Client: A methionine lies amid the helical surface of my target, bacterioferritin. How does my minibinder meet it?

Target: MKGYEDLINVLNSILADELNAINQYLVHSEMCENWGYAQLYLAIHGQAMDEMHHSDWLMERNNFIERAPKVSKLIPVTTLKSIAEIIAEDIDVNINAVNSYNNTIKLANEIYDQVTDELLAIIAKTDEDYEAWNQIQSSQLKQINKENYMMNQALN

Starting binder: MEDLKELLEILERVKELVLRLADEEDKKIIEESFKKIKEFVENDKLEELVEYVEKELKSPVSENEVIRFFFRLVLSEVKNVLRERRK

Consultant: That is target Met52, touched by binder Val14 and Leu73. Binder helices 1 and 4 cover the hydrophobic patch around it and pair arginines with neighboring acids. Every structure and binding effect here is computed by a prediction model, not measured.

Client: What does the binder mutation Glu65→Asn do?

Consultant: Glu65, on helix 4, only grazes target Asn23, Leu74 and Pro76. The variant scores above the start and becomes the baseline. Asn65 rests against target Leu74 and hydrogen-bonds to its backbone, probably securing that loop.

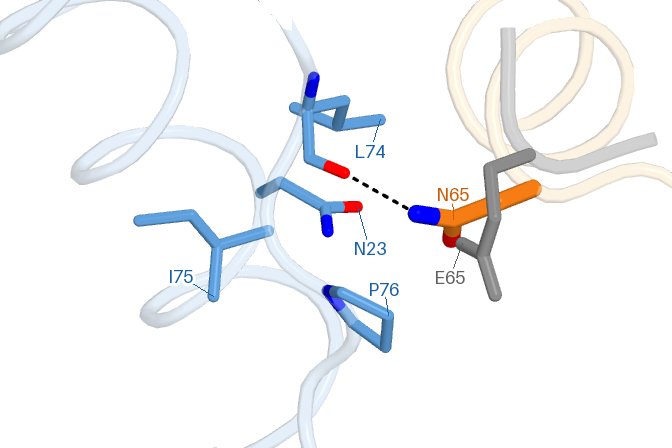
Glu65→Asn, with the old side chain gray, the new one orange, and target residues including Asn23 and Leu74 blue. Each close-up shows one of several predicted models, with close polar atoms joined by dashes; a bond that most other predictions lack is treated as absent in the text.

Client: And Arg20→Pro + Leu73→Tyr + Ser76→Pro?

Consultant: Arg20, on helix 1, hydrogen-bonds to target Asn12; on helix 4, Leu73 touches target Leu26 and Ser76 bonds to target His45. This scores far below the baseline. Both hydrogen bonds vanish, and Tyr73 meets target Met52 instead. The prolines may also distort both helices.

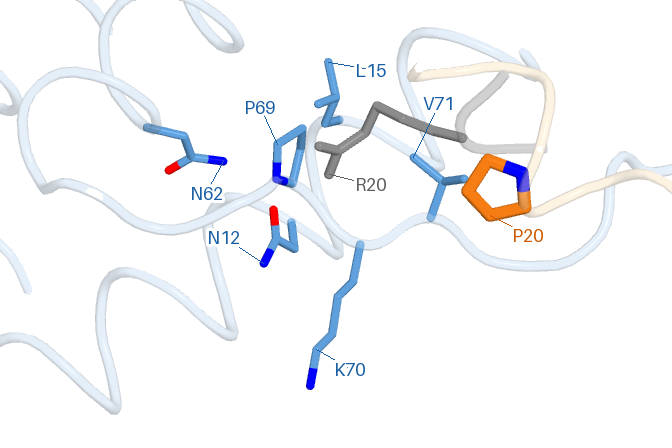
Arg20→Pro near target Asn12, Leu15 and Pro69.

Client: What about Arg20→Met + Leu21→Asp + Asn65→Gln?

Consultant: Arg20 and Asn65 make the bonds just described, while Leu21 touches target Leu19, Ser72 and Leu74. The variant scores far below the baseline, with no reliable placement. A charge against those leucines is one plausible cause.

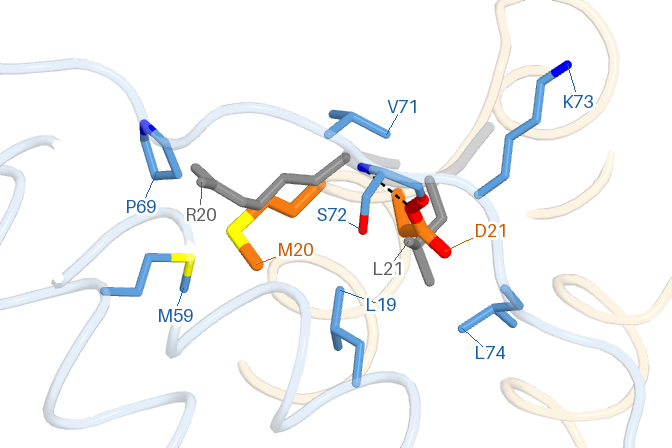
Arg20→Met + Leu21→Asp near target Leu19, Met59 and Leu74.

Client: Glu16→Arg + Leu73→Asp + Glu77→Tyr?

Consultant: The old residues touch target Met59, Leu26 and Met49, respectively. This set scores far below the baseline. Its docking is uncertain, though aspartate seems a poor partner for target Leu26.

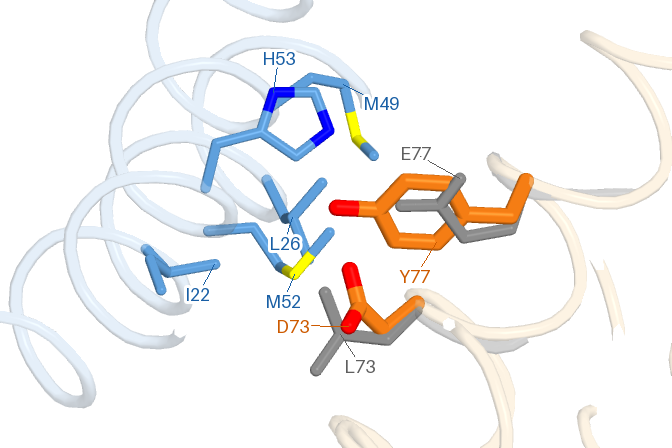
Leu73→Asp + Glu77→Tyr laid onto the earlier pose, near target Leu26 and Met49.

Client: How does Asn80→His + Val81→Thr + Arg83→Val fare?

Consultant: These positions, late in helix 4, have no stable target contact. The variant scores above the baseline, and all three mutations are kept. The new residues make no lasting contact either, although binder Arg72 now leans on target Glu30. The contacts leave the gain largely unexplained.

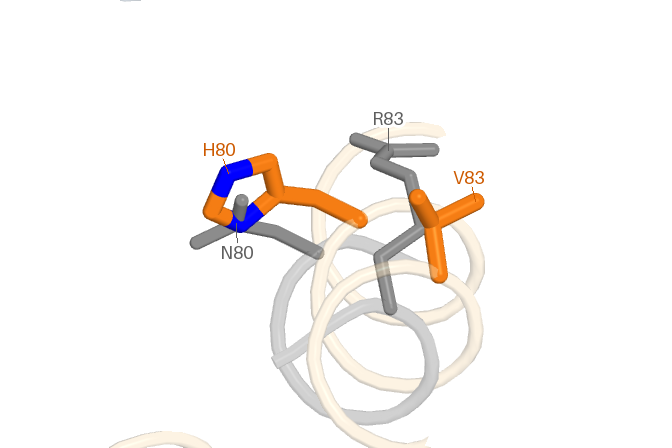
Asn80→His + Arg83→Val, with no target residue near enough to draw.

Client: What happens with Leu17→Phe?

Consultant: Leu17, on helix 1, sits among target Leu19, Met52, Ser55, Asp56 and Met59. The mutation scores below the baseline. The ring also reaches target Ile22, but the binder shifts: its Arg13 loses a salt bridge to target Glu60, while its Arg20 gains bridges to that acid and Asp56. The rearrangement may cost more than it returns.

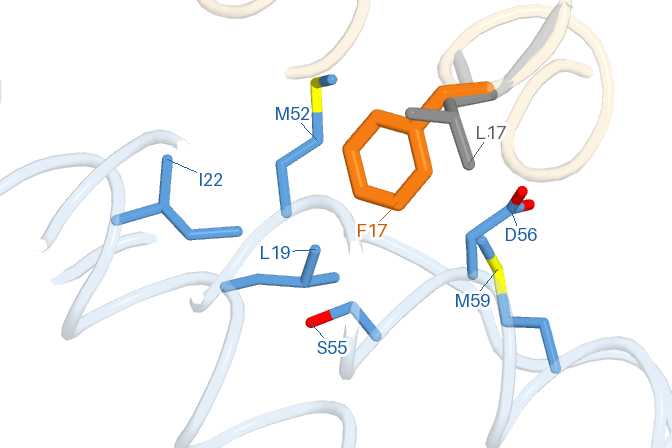
Leu17→Phe near target Leu19, Ile22 and Met52, with the old binder laid onto the new pose.

Client: And Glu16→Asn + Arg20→Gln + Phe69→Asp?

Consultant: Glu16 touches target Met59, Arg20 touches target Leu15, and Phe69, on helix 4, spans target Leu19, Ile22, Asn23, Leu26 and Leu74. The combination scores far below the baseline. The binder moves, Gln20 meets target Met59, and Asp69 retains only target Leu74. Losing the ring's hydrophobic coverage probably contributes.

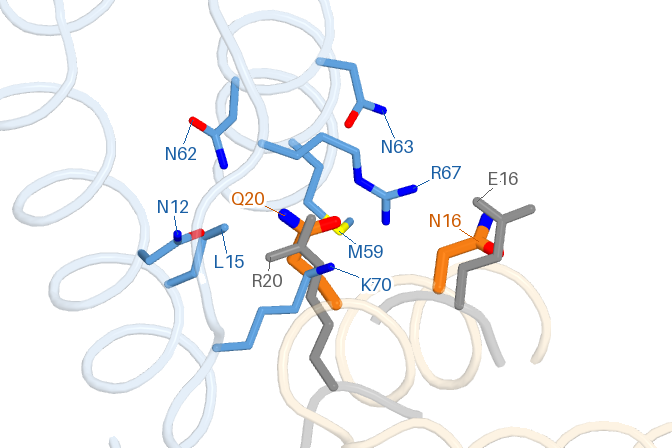
Glu16→Asn + Arg20→Gln near target Leu15, Met59 and Arg67.

Client: What of Ile10→Ala + Leu17→Phe + Val66→Thr?

Consultant: Ile10 skims target Met52, Val66 skims target Leu74, and Leu17 occupies the patch described earlier. This scores above the baseline and replaces it. In a shifted pose, Phe17 adds target Ile22, Thr66 meets target Val71, and Ala10 has no steady partner. Since Phe17 alone scores below its parent, one or both companions may help accommodate it.

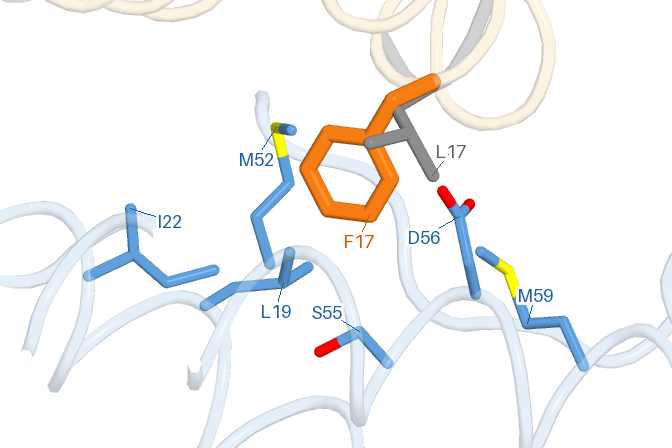
Leu17→Phe near target Ile22, Met52 and Met59, with the old binder superimposed on the new pose.

Client: Then Phe17→Tyr?

Consultant: Phe17 contacts target Leu19, Ile22, Met52, Ser55, Asp56 and Met59. Tyrosine scores about level with the baseline, so phenylalanine stays. Tyr17 hydrogen-bonds to target Ser55 but gives up Leu19 and Ile22, apparently an even trade.

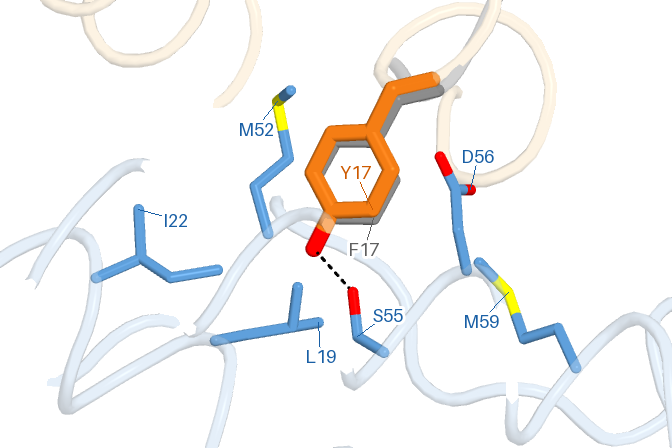
Phe17→Tyr near target Leu19, Ile22 and Ser55.

Client: Arg20→Lys + Phe69→Met + Lys87→Asn?

Consultant: Arg20 now bridges target Asp56 and Glu60, Phe69 covers target Ile22, Asn23, Leu26, Val71 and Leu74, and terminal Lys87 brushes target Leu42. The variant scores roughly even with the baseline and is not kept. Lys20 preserves both bridges, Met69 touches target Leu19 and Leu74, and Asn87 bonds to target Asn156. Conserving charge and hydrophobicity likely cushions the change.

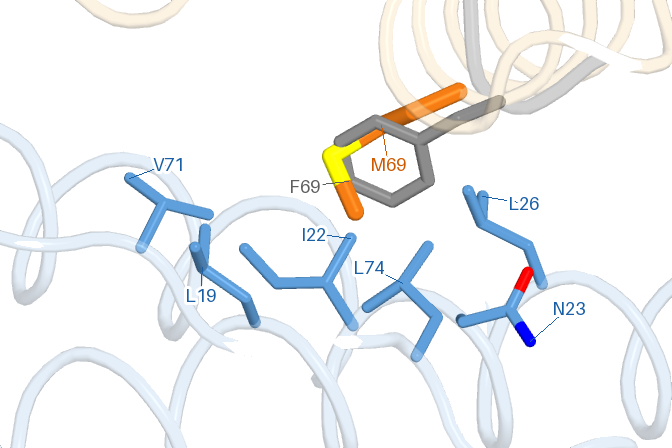
Phe69→Met near target Leu19, Ile22 and Leu74.

Client: How about Leu21→Gln + Asn65→Trp + Arg72→Val?

Consultant: Leu21 lies against target Leu19, Met59 and Val71; Asn65 now hydrogen-bonds to the backbone of target Ser72, and Arg72 to target Asn23. Together they score far below the baseline. No dependable pose emerges, perhaps because hydrophobic and polar anchors go at once.

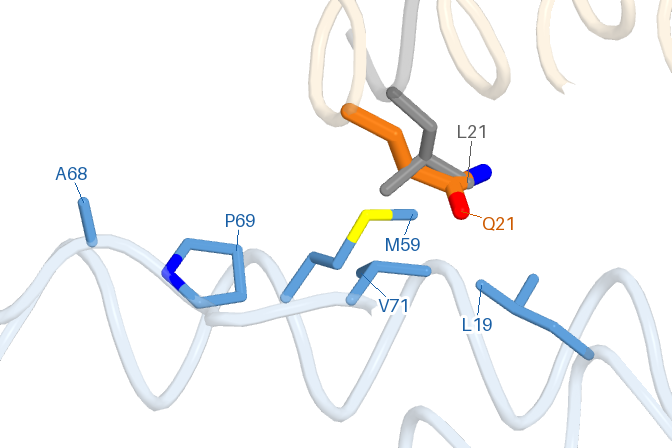
Leu21→Gln near target Leu19, Met59 and Val71.

Client: And Ser76→Met?

Consultant: Ser76 hydrogen-bonds to target His45 and, through its backbone, to target Tyr41. Methionine scores far below the baseline. It touches target Leu26, His45, Ala48 and Met49 but makes neither bond, suggesting that this spot suits a small polar residue.

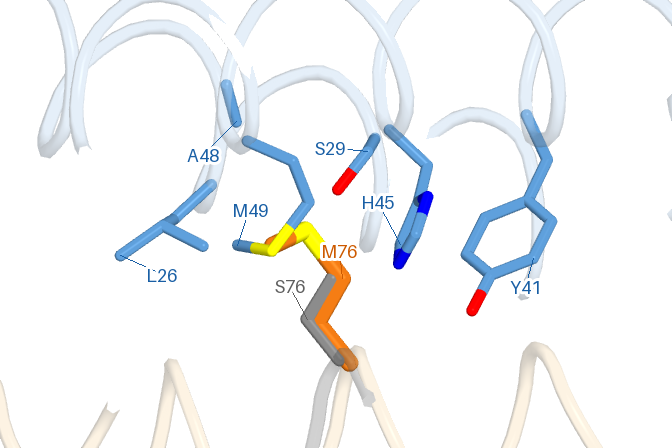
Ser76→Met near target Tyr41, His45 and Met49.

Client: What does Phe17→Leu + Leu75→Met + Lys79→Leu do?

Consultant: Phe17 fills the patch beside target Met52, Leu75 grazes target Glu30, and Lys79 bridges target Glu30 and Glu33. This scores far below the baseline. The binder docks differently, with Leu17 at target Asn23, Leu79 at target Ile65 and Met75 unpartnered. The ring and the salt bridges may both help set the orientation.

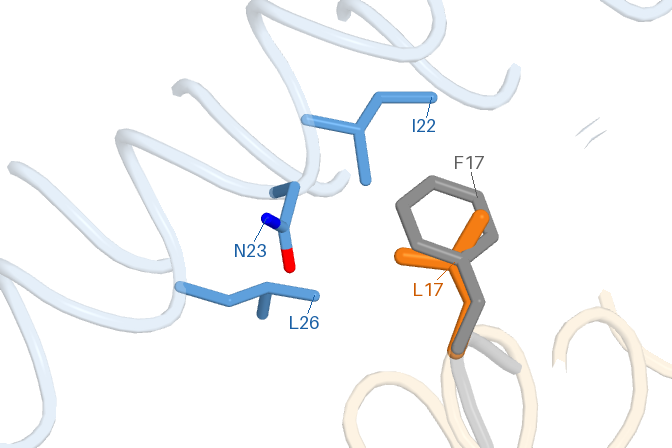
Phe17→Leu near target Ile22, Asn23 and Leu26, with the old binder laid onto the new pose.

Client: Phe69→Gln + Arg86→Ala + Lys87→Val?

Consultant: Phe69 reaches from target Ile22 across to Leu74, while Arg86 and Lys87 hardly reach target Asn156 and Leu42. The trio scores far below the baseline. Val87 meets target Asn156, but Gln69 only skims target Leu19, Ile22 and Asn23, making lost packing there the likeliest cause.

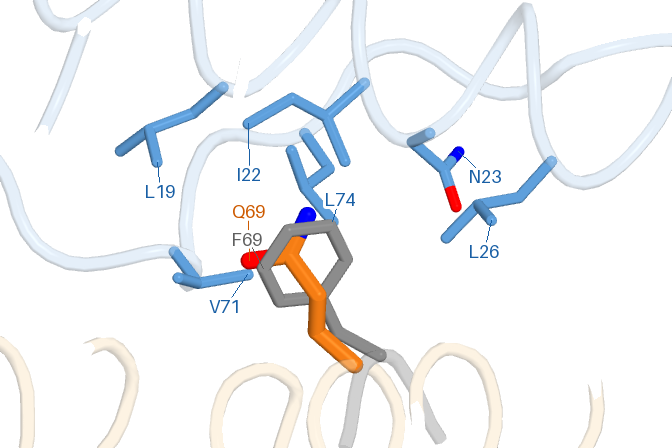
Phe69→Gln near target Ile22, Leu26 and Leu74.

Client: What about Arg20→Trp?

Consultant: Arg20 pairs with target Asp56 and Glu60. Tryptophan scores below the baseline. It rests on target Met59, which apparently cannot repay the lost salt bridges.

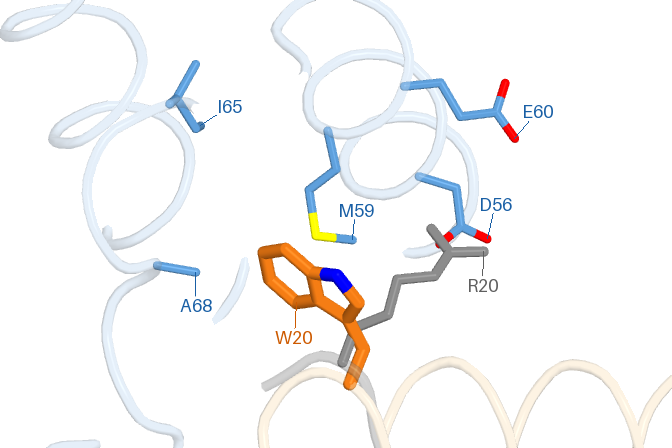
Arg20→Trp near target Asp56, Met59 and Glu60.

Client: And Arg72→Lys + Leu73→Phe + Lys79→Arg?

Consultant: Arg72 contacts target Asn23 and Val27, Leu73 touches target Leu26, and Lys79 pairs with target Glu30 and Glu33. The variant scores below the baseline. Phe73 adds target Ile22, Met49 and Met52, but Lys72 lacks the bond to target Asn23 and Arg79 bridges only target Glu30. The polar losses may outweigh the added packing.

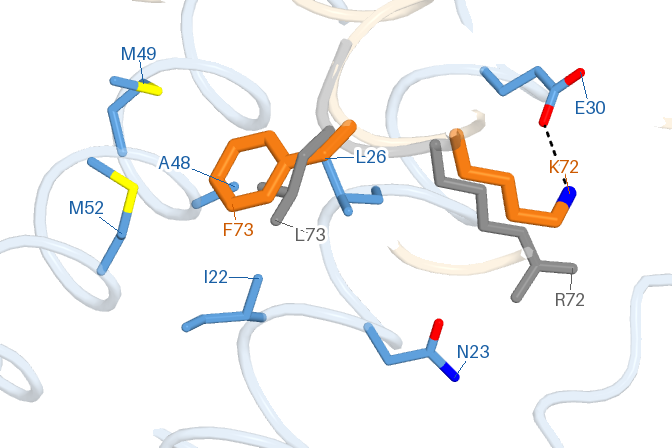
Arg72→Lys + Leu73→Phe near target Asn23, Leu26 and Glu30.

Client: How does Thr66→Ile fare?

Consultant: Thr66 sits against target Val71. Isoleucine scores about the same as the baseline and is not adopted. It holds no steady contact, so that touch probably matters little.

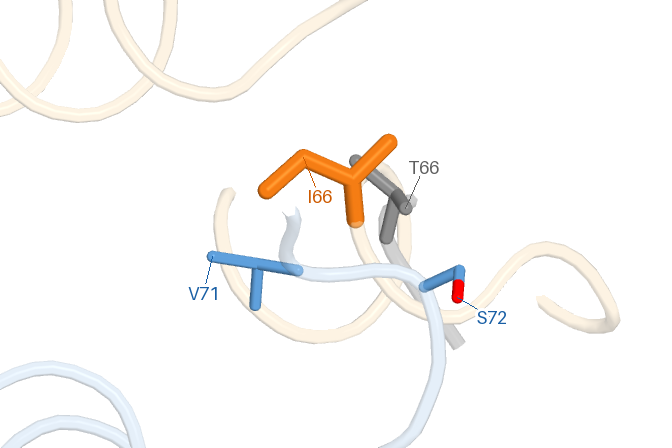
Thr66→Ile near target Val71 and Ser72.

Client: Which design is best overall?

Consultant: The one carrying Ile10→Ala + Leu17→Phe + Glu65→Asn + Val66→Thr + Asn80→His + Val81→Thr + Arg83→Val. It scores far above the start, with a confidently predicted interface.

Its sequence: MEDLKELLEALERVKEFVLRLADEEDKKIIEESFKKIKEFVENDKLEELVEYVEKELKSPVSENNTIRFFFRLVLSEVKHTLVERRK

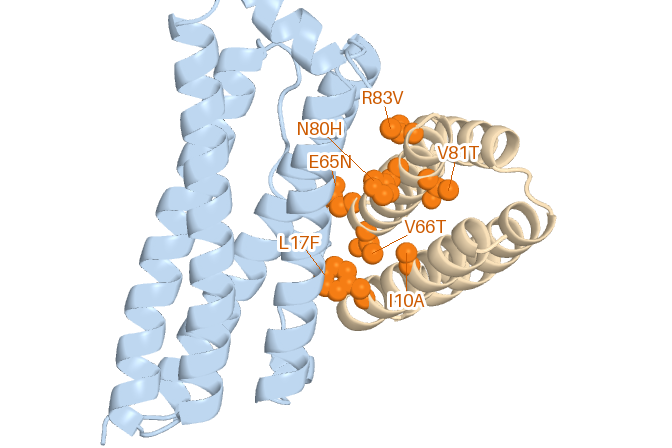
The final complex, with the target pale blue, the binder pale orange and side chains that differ from the start as orange spheres.

Client: So what does this target want from a binder?

Consultant: The predictions favor a hydrophobic center. Binder position 17 suits Phe or Tyr beside target Met52 and Met59, given the accompanying mutations. Position 69 suits Phe or perhaps Met, and leucines at 21 and 73 cover target Leu19 and Leu26.

Around that center, they favor positive charges at binder 20, facing target Asp56 and Glu60, and at 79, facing target Glu30 and Glu33. Hydrogen bonds link binder Asn65 to the target's loop backbone, Arg72 to target Asn23, and the small Ser76 to target His45. In the final pose, binder His80 and Val83 also reach target Tyr41.

They disfavor bulk at binder 76 and losing the charge at 20. Helix prolines and acidic or amide side chains at 21 and 69, like aspartate at 73, also look harmful, though that evidence comes from combined mutations. Extra packing that costs a hydrogen bond or salt bridge tends to lower predicted binding.